Mutating a minibinder against GldM C-terminal domain-containing protein

The target is gliding motility-associated protein GldM C-terminal domain-containing protein from Lachnoclostridium phytofermentans, possibly a single domain of it.

Target sequence: MSDPLCCPQDPNRMSINRALIEDVDFRGNQGRVTVSYDVTQPNQIILRELLVLLVDERTIILDSSGRRIRMRDLQPGMLVNAIVSPIFTRSNPPQTTAFQITVVREIRNPTRIENILQVNVRNQTILTGNSRNPASQIRFVVNNNTEIFGPRGNRISLSQLRPGQTVRITHENFMTASIPPQTVAIRIQVLL

Starting binder sequence: MEERDRENLYDLLVYLYSAEKGKPYYYGGDLQKAKIPDNALLEAYRKRLERLRKKYGDDPEFRELYKLAKKEIERLERRNRQ

Backbone model:
Amino acid sequence: MSDPLCCPQDPNRMSINRALIEDVDFRGNQGRVTVSYDVTQPNQIILRELLVLLVDERTIILDSSGRRIRMRDLQPGMLVNAIVSPIFTRSNPPQTTAFQITVVREIRNPTRIENILQVNVRNQTILTGNSRNPASQIRFVVNNNTEIFGPRGNRISLSQLRPGQTVRITHENFMTASIPPQTVAIRIQVLL
Amino acid sequence: MEERDRENLYDLLVYLYSAEKGKPYYYGGDLQKAKIPDNALLEAYRKRLERLRKKYGDDPEFRELYKLAKKEIERLERRNRQ
Repeated sequence: MSDPLCCPQDPNRMSINRALIEDVDFRGNQGRVTVSYDVTQPNQIILRELLVLLVDERTIILDSSGRRIRMRDLQPGMLVNAIVSPIFTRSNPPQTTAFQITVVREIRNPTRIENILQVNVRNQTILTGNSRNPASQIRFVVNNNTEIFGPRGNRISLSQLRPGQTVRITHENFMTASIPPQTVAIRIQVLL
Repeated sequence: MEERDRENLYDLLVYLYSAEKGKPYYYGGDLQKAKIPDNALLEAYRKRLERLRKKYGDDPEFRELYKLAKKEIERLERRNRQ
């Protein structure tokens, strides 16, 4: 069943999503924006690719609110979506024309990198942050739905977490007004 | 460090470590294996590290992460020459 409201994709355009700006080089009204982005392979392998986005005064450049911004507002470290020509040069990295670049705002479940200060198995919480800076501290509630993974990707329990570890935590899109702020951990990944 | 830069740096380290050791890691909610970066990507990573060093060279956390990331990049570059 084809949906009559669904537009066919323009064969002269392709989307690159969640590309990280690695480098910018602007000269006059033209620019080269080098990005890296992930291509997930069918067998759970992540391939990261470089691509040079060729930008000129015709390129539509939008911030995360959809407002037009200048190409010189693009900076390394920004995450962008791009609409580009599917015709790439044969160079390494390849180059293509960018028709549109939009700065991406992460608005779903936020992810943070945190240092574990305290693990409370009885109360099912972890405290993170810098012990010398209480304003940096966050308390994460761990519940039955929270997934916890070790550095090799294996599932582990809360009781296997230790102070001093660095973790990546995906958490709910709210924090309490308490000191420290509290939220719910969705996923905890031990790093390194 | 600014939180976005810190997150991007840890993501880089986990990717480099996974690629160098051939070990899976947790990425975007899924268990994944990193494919070995080619030299162009490794050079882009070197440039990222140097840009961040200009911003955070005095930050002790950054200095340690910088050392670890450079080490892994050098190992991967040697591997790619073989």

Every structure and effect described here is computed, and none comes from a binding measurement.

1. What happens when the binder's Arg48, in helix 2, is changed to Tyr? Predicted binding is far weaker than for the starting design, our first baseline. Arg48 forms a salt bridge with the target's Glu22, which an uncharged tyrosine cannot make. The mutant has no reliable docked position, so the importance of that charge pair is an inference.

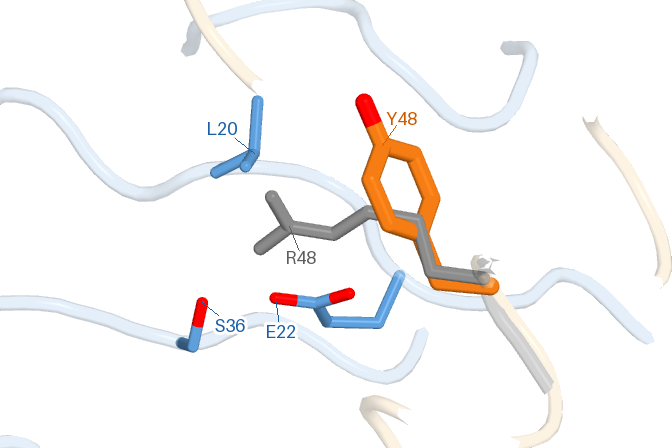
Arg48 to Tyr, laid onto the earlier pose near target Leu20, Glu22 and Ser36, with the old side chain gray, the new one orange and target residues blue. Only one of the repeated predictions is pictured each time, with dashes for its possible hydrogen bonds; the description keeps to bonds found in a majority of the models.

2. How does Arg51 to Leu, one turn further along helix 2, fare? This mutant is a much poorer predicted binder. Arg51 rests against the target's Pro76, and although leucine might seem a natural partner for a proline ring, the complex can no longer be placed with confidence. Arginine's reach or charge may be what counts.

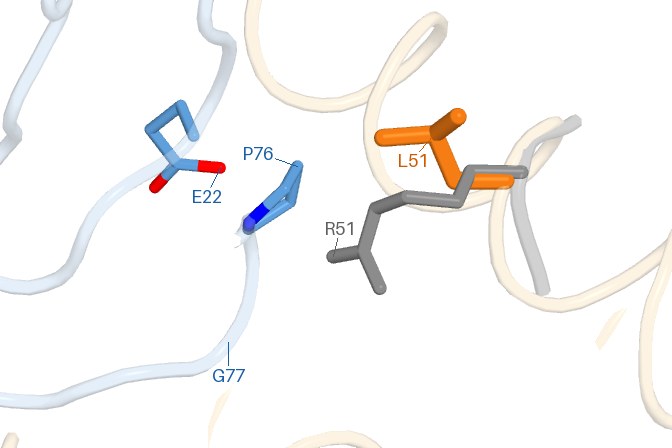
Arg51 to Leu, laid onto the earlier pose, with target Glu22, Pro76 and Gly77.

3. What does Ala34 to Met do in the binder's strand 2? It is predicted to be tolerated, with no clear gain. Alanine only grazes the target's Ile46, whereas the longer methionine packs against it. The binder shifts, bringing its Tyr10 against target Thr111 and Arg112, but also its Arg6 close to the like-charged Arg112. These effects may cancel, and Ala34 stays.

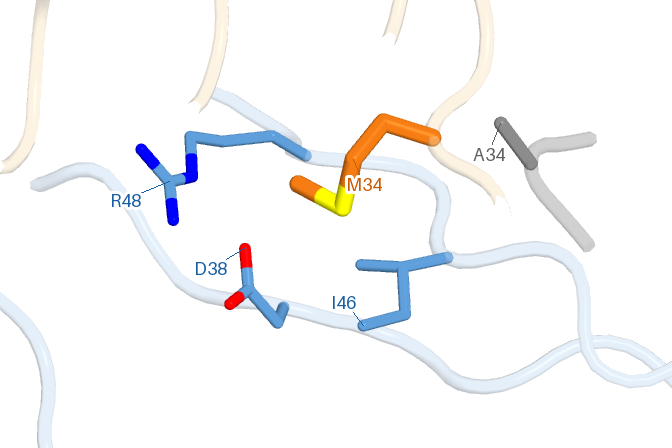
Ala34 to Met, with target Asp38, Ile46 and Arg48.

4. Back in helix 2, what comes of Arg51 to Ile? Predicted affinity is far lower. As with leucine, no dependable pose emerges to show what replaces the contact with target Pro76. Both substitutes are shorter than arginine and uncharged, which suggests that hydrophobic packing alone is not enough here.

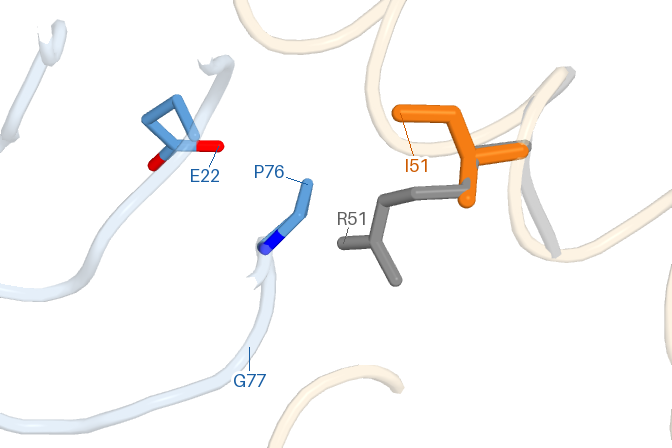
Arg51 to Ile, laid onto the earlier pose, with target Glu22, Pro76 and Gly77.

5. What is the effect of Lys23 to Ile, in the loop after helix 1? The mutant is a better predicted binder and becomes the baseline. Neither side chain touches the target consistently. The pose moves, and the binder's Lys35 loses its packing on target Ile45, so the contacts do not explain the gain.

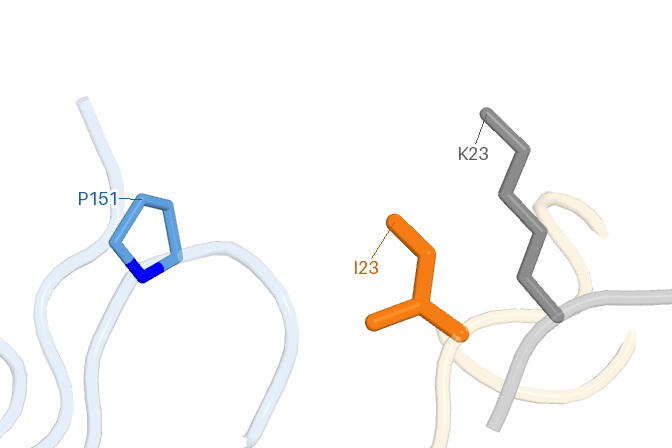
Lys23 to Ile, with target Pro151.

6. How does the new baseline respond to Tyr26 to Trp in strand 1? Predicted binding is about the same, so the mutation is left behind. In the baseline's pose, Tyr26 lies against target Glu147, while the larger tryptophan finds no lasting partner. The binder moves, and its Asp30 gains a hydrogen bond to target Gln44, perhaps making up the difference.

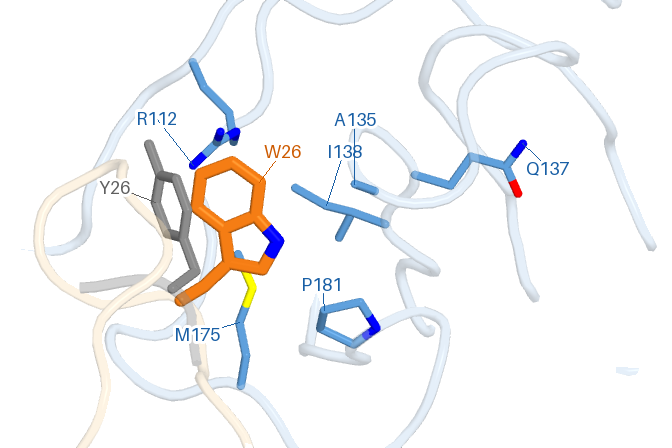
Tyr26 to Trp, with the old binder laid onto the new pose and target Arg112, Ala135, Gln137, Ile138, Met175 and Pro181 drawn.

7. What follows from Ala40 to Arg in helix 2? This mutation is predicted to be damaging. Alanine just brushes target Leu50 and Asn92. Arginine packs on both and on Pro93, and hydrogen-bonds to the backbone of Asn92. However, the pose shifts, with binder Arg4 meeting target Met78 and binder Asp38 losing its hydrogen bond to Asn92. The long side chain may gain its contacts at the expense of the overall fit.

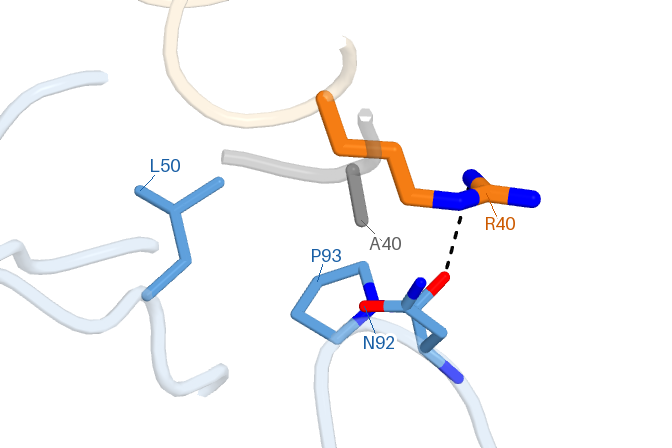
Ala40 to Arg, with target Leu50, Asn92 and Pro93.

8. Does Val14 to Thr, in helix 1, make a difference? Predicted affinity is higher, and Thr14 joins the baseline. Valine has no stable contact, but threonine packs against target Arg168. The binder also resettles so that its Tyr10 lies on target Thr111, Arg112 and Ile113. Threonine is about the size of valine but carries a hydroxyl, which plausibly makes it a better neighbour for a charged side chain.

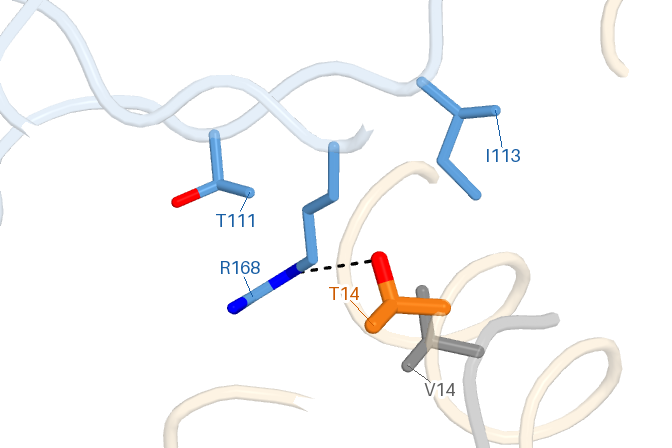
Val14 to Thr, with target Thr111, Ile113 and Arg168.

9. A turn along the same helix, what does Tyr17 to Ile do? It is predicted to be advantageous and is carried forward. Tyrosine packs on target Ile113 and Leu191, and isoleucine keeps only Leu191. Meanwhile, binder Pro24 gains packing on target Arg152 and a backbone hydrogen bond to Gln189, and binder Tyr25 meets target Ile46, although the bond from binder Asp38 to target Asn92 is lost. The smaller hydrophobic side chain may let the following loop sit closer.

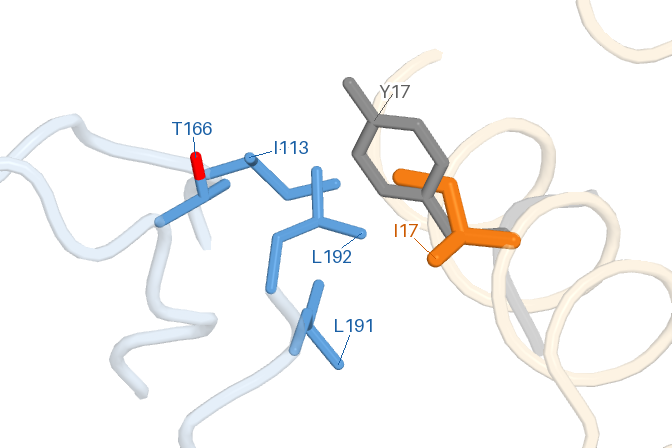
Tyr17 to Ile, with target Ile113, Thr166, Leu191 and Leu192.

10. What does Ala34 to Met do on the present baseline? This time predicted binding is much weaker. Methionine again packs on target Ile46, but the binder's Tyr15 loses its own packing there and its hydrogen bonds to the backbone of target Ile46 and Arg48. New hydrogen bonds, from binder Gln32 to target Gln44 and binder Tyr45 to target Arg48, apparently do not compensate. Methionine probably competes with Tyr15 for space in this arrangement, so its cost depends on the surrounding design.

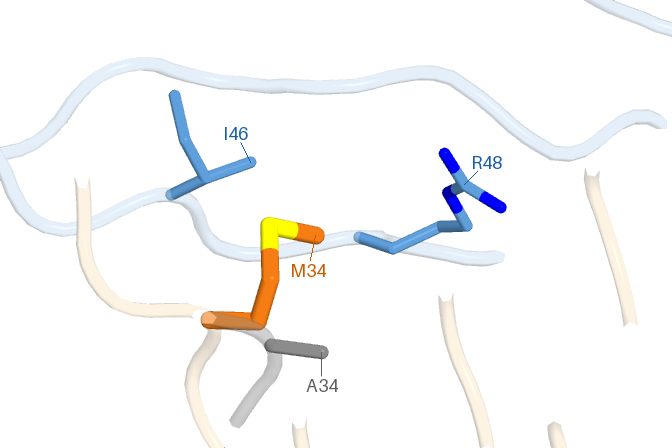
Ala34 to Met, with target Ile46 and Arg48.

11. How does Leu12 to Met, in helix 1, turn out? Predicted binding is stronger, making this mutant the baseline. Leucine has no regular contact with the target, and methionine only skims its Arg48. Elsewhere, binder Tyr45 packs on target Glu22 and hydrogen-bonds to target Arg48, while binder Tyr25 loosens from target Ile46, Arg168 and Gln189. The benefit may be indirect, with flexible methionine helping helix 2 to settle.

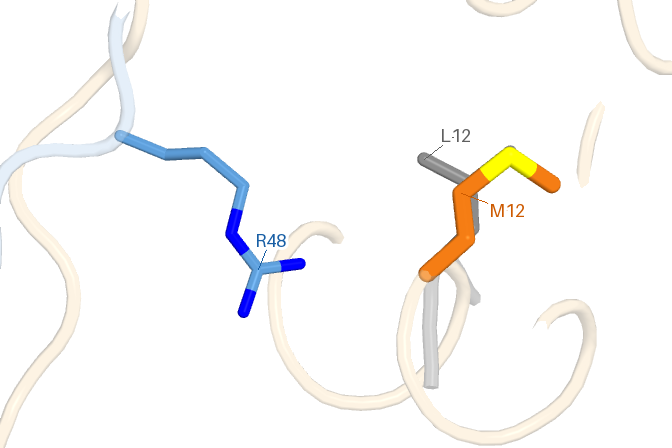
Leu12 to Met, with target Arg48.

12. What happens with Tyr25 to Phe in strand 1? Predicted affinity is essentially unchanged, and tyrosine stays. It now touches target Ile46 and Arg48 only lightly, and phenylalanine is just as loosely placed by Arg168 and Gln189. The hydroxyl seems to contribute little.

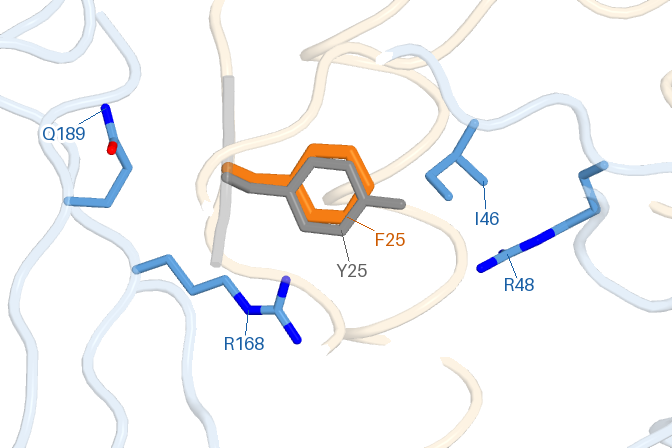
Tyr25 to Phe, with target Ile46, Arg48, Arg168 and Gln189.

13. What about Asp38 to Ser, in the loop before helix 2? The mutant is neither a better nor a poorer predicted binder, and it is not kept. In this baseline, aspartate makes only a glancing contact with target Asn92, and serine makes no steady one. There appears to be little to lose.

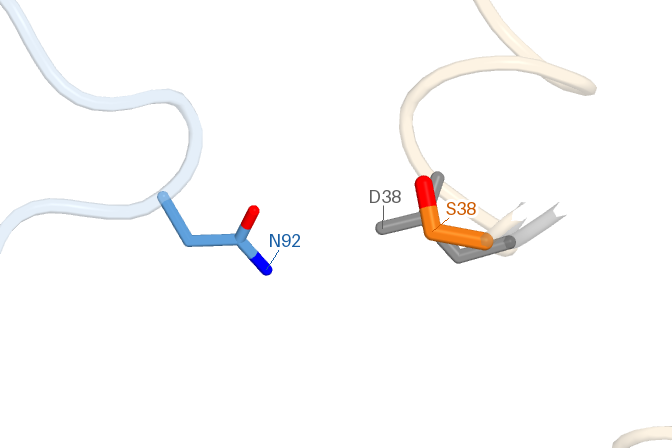
Asp38 to Ser, with target Asn92.

14. How does Glu3 to Asp, at the start of helix 1, compare? Predicted binding holds about level, leaving the baseline as it is. Glutamate just reaches target Pro110, and the shorter aspartate, with the same charge, falls out of contact. The position looks peripheral.

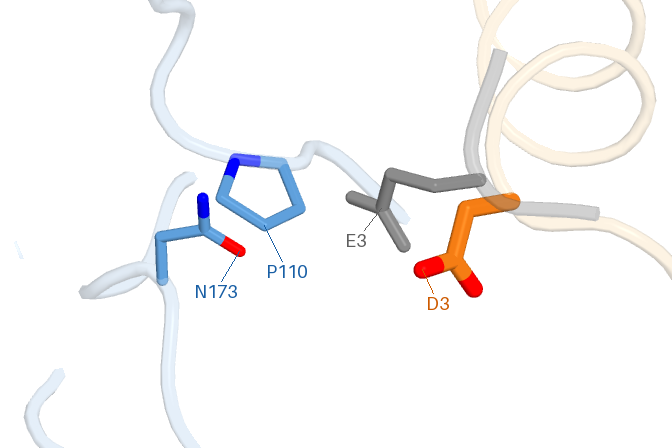
Glu3 to Asp, with target Pro110 and Asn173.

15. What does Lys33 to Phe do in strand 2? It is predicted to be tolerated but is not adopted. Both residues make backbone hydrogen bonds with the backbone of target Gln44 and Ile46, which likely explains why so different a side chain fits. A salt bridge from binder Glu61 to target Arg112 disappears without evident cost.

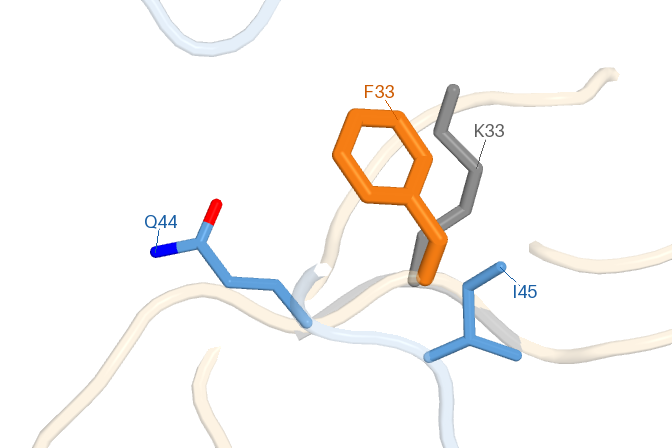
Lys33 to Phe, with target Gln44 and Ile45.

16. In the same strand, what comes of Leu31 to Tyr? Predicted affinity hardly moves, so leucine remains. Either side chain packs on target Phe149, suggesting that an aliphatic or an aromatic surface will serve. Binder Glu61 again loses its salt bridge to target Arg112.

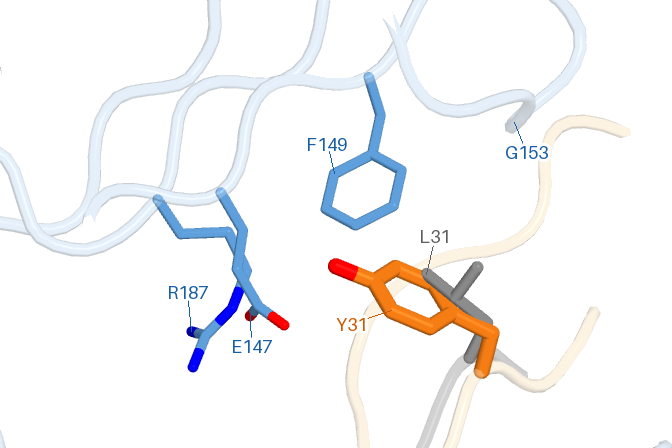
Leu31 to Tyr, with target Glu147, Phe149, Gly153 and Arg187.

17. What if Tyr26 to Glu in strand 1 is combined with Gln32 to Val in strand 2? The double mutant is a better predicted binder, and both mutations enter the baseline. Tyr26 now packs on target Arg187, and glutamate keeps that contact while adding a salt bridge. Valine, a good strand former, packs on target Gln44 and Ile46 as glutamine does. The binder's Asp30 loses its hydrogen bond to target Gln44, and its Glu61 loses the bridge to target Arg112. Either mutation could be responsible for the gain, since neither is tested alone.

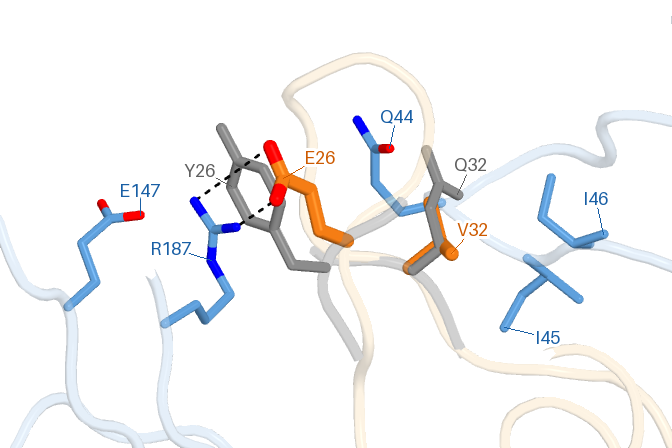
Gln32 to Val and Tyr26 to Glu, with target Gln44, Ile45, Ile46, Glu147 and Arg187.

18. What is the result of Glu7 to Thr in helix 1? Predicted affinity is lower, so Glu7 is retained. Glutamate forms a salt bridge with target Arg108, whereas the short, neutral threonine merely packs against it. Binder Glu61 regains its bridge to target Arg112, but that seems not to replace the lost charge pair.

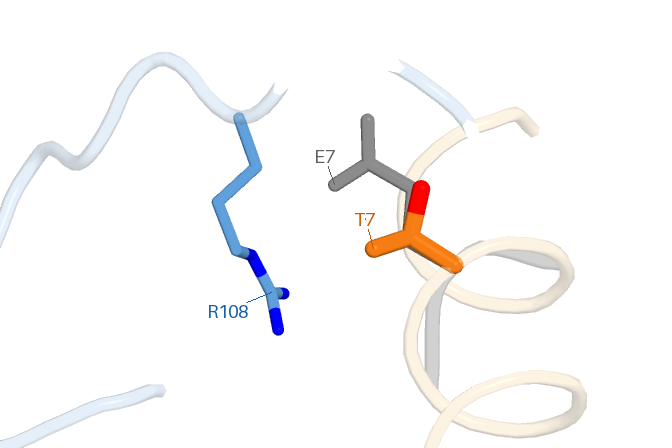
Glu7 to Thr, with target Arg108.

The best design is mutant 17, which carries Leu12 to Met, Val14 to Thr, Tyr17 to Ile, Lys23 to Ile, Tyr26 to Glu and Gln32 to Val. Its interface is confidently modelled, and its predicted binding is far stronger than that of the starting design.

Final binder sequence: MEERDRENLYDMLTYLISAEKGIPYEYGGDLVKAKIPDNALLEAYRKRLERLRKKYGDDPEFRELYKLAKKEIERLERRNRQ

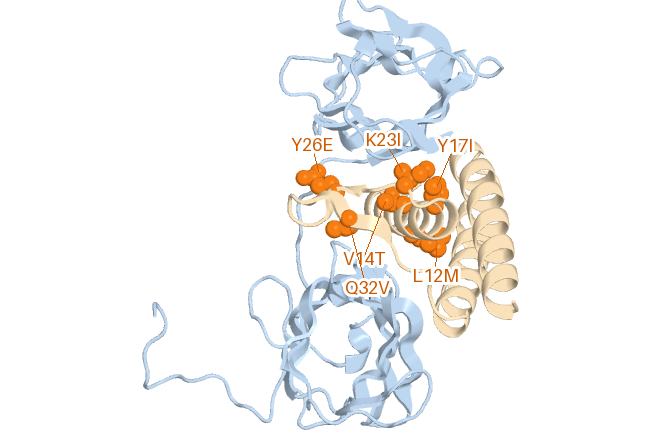
The whole final complex, with the target pale blue, the binder pale orange and side chains that differ from the start as orange spheres.

So what does this target want? The predictions favor complementary charges: binder Arg48 against target Glu22, and binder Glu7 against target Arg108. Binder Asp11 and Glu26 likewise pair with target Arg48 and Arg187, though neither bridge is tested in isolation. Beside target Pro76, arginine is strongly preferred at binder position 51.

Along helix 1, the models favor a small polar Thr14 by target Arg168, a compact hydrophobic Ile17 on target Leu191, and Met12 near target Arg48. Ile23 is also favored and ends up against target Qln189 and Leu191. The binder's aromatic Tyr10 covers target Thr111 to Ile113, while its Tyr15 and Tyr45 hydrogen-bond around target Arg48. Binder Lys33 and Lys35 pair through their backbones with the target's edge at Gln44 and Ile46, and Leu41 and Ala44 give nonpolar cover to target Leu50. Binder positions 3, 25, 31, 33 and 38 accept the substitutions tried.

The predictions argue against tyrosine at binder position 48, leucine or isoleucine at 51, and threonine at 7. They also favor keeping alanine at 34 and 40, where longer side chains add local contacts but can disturb the wider fit.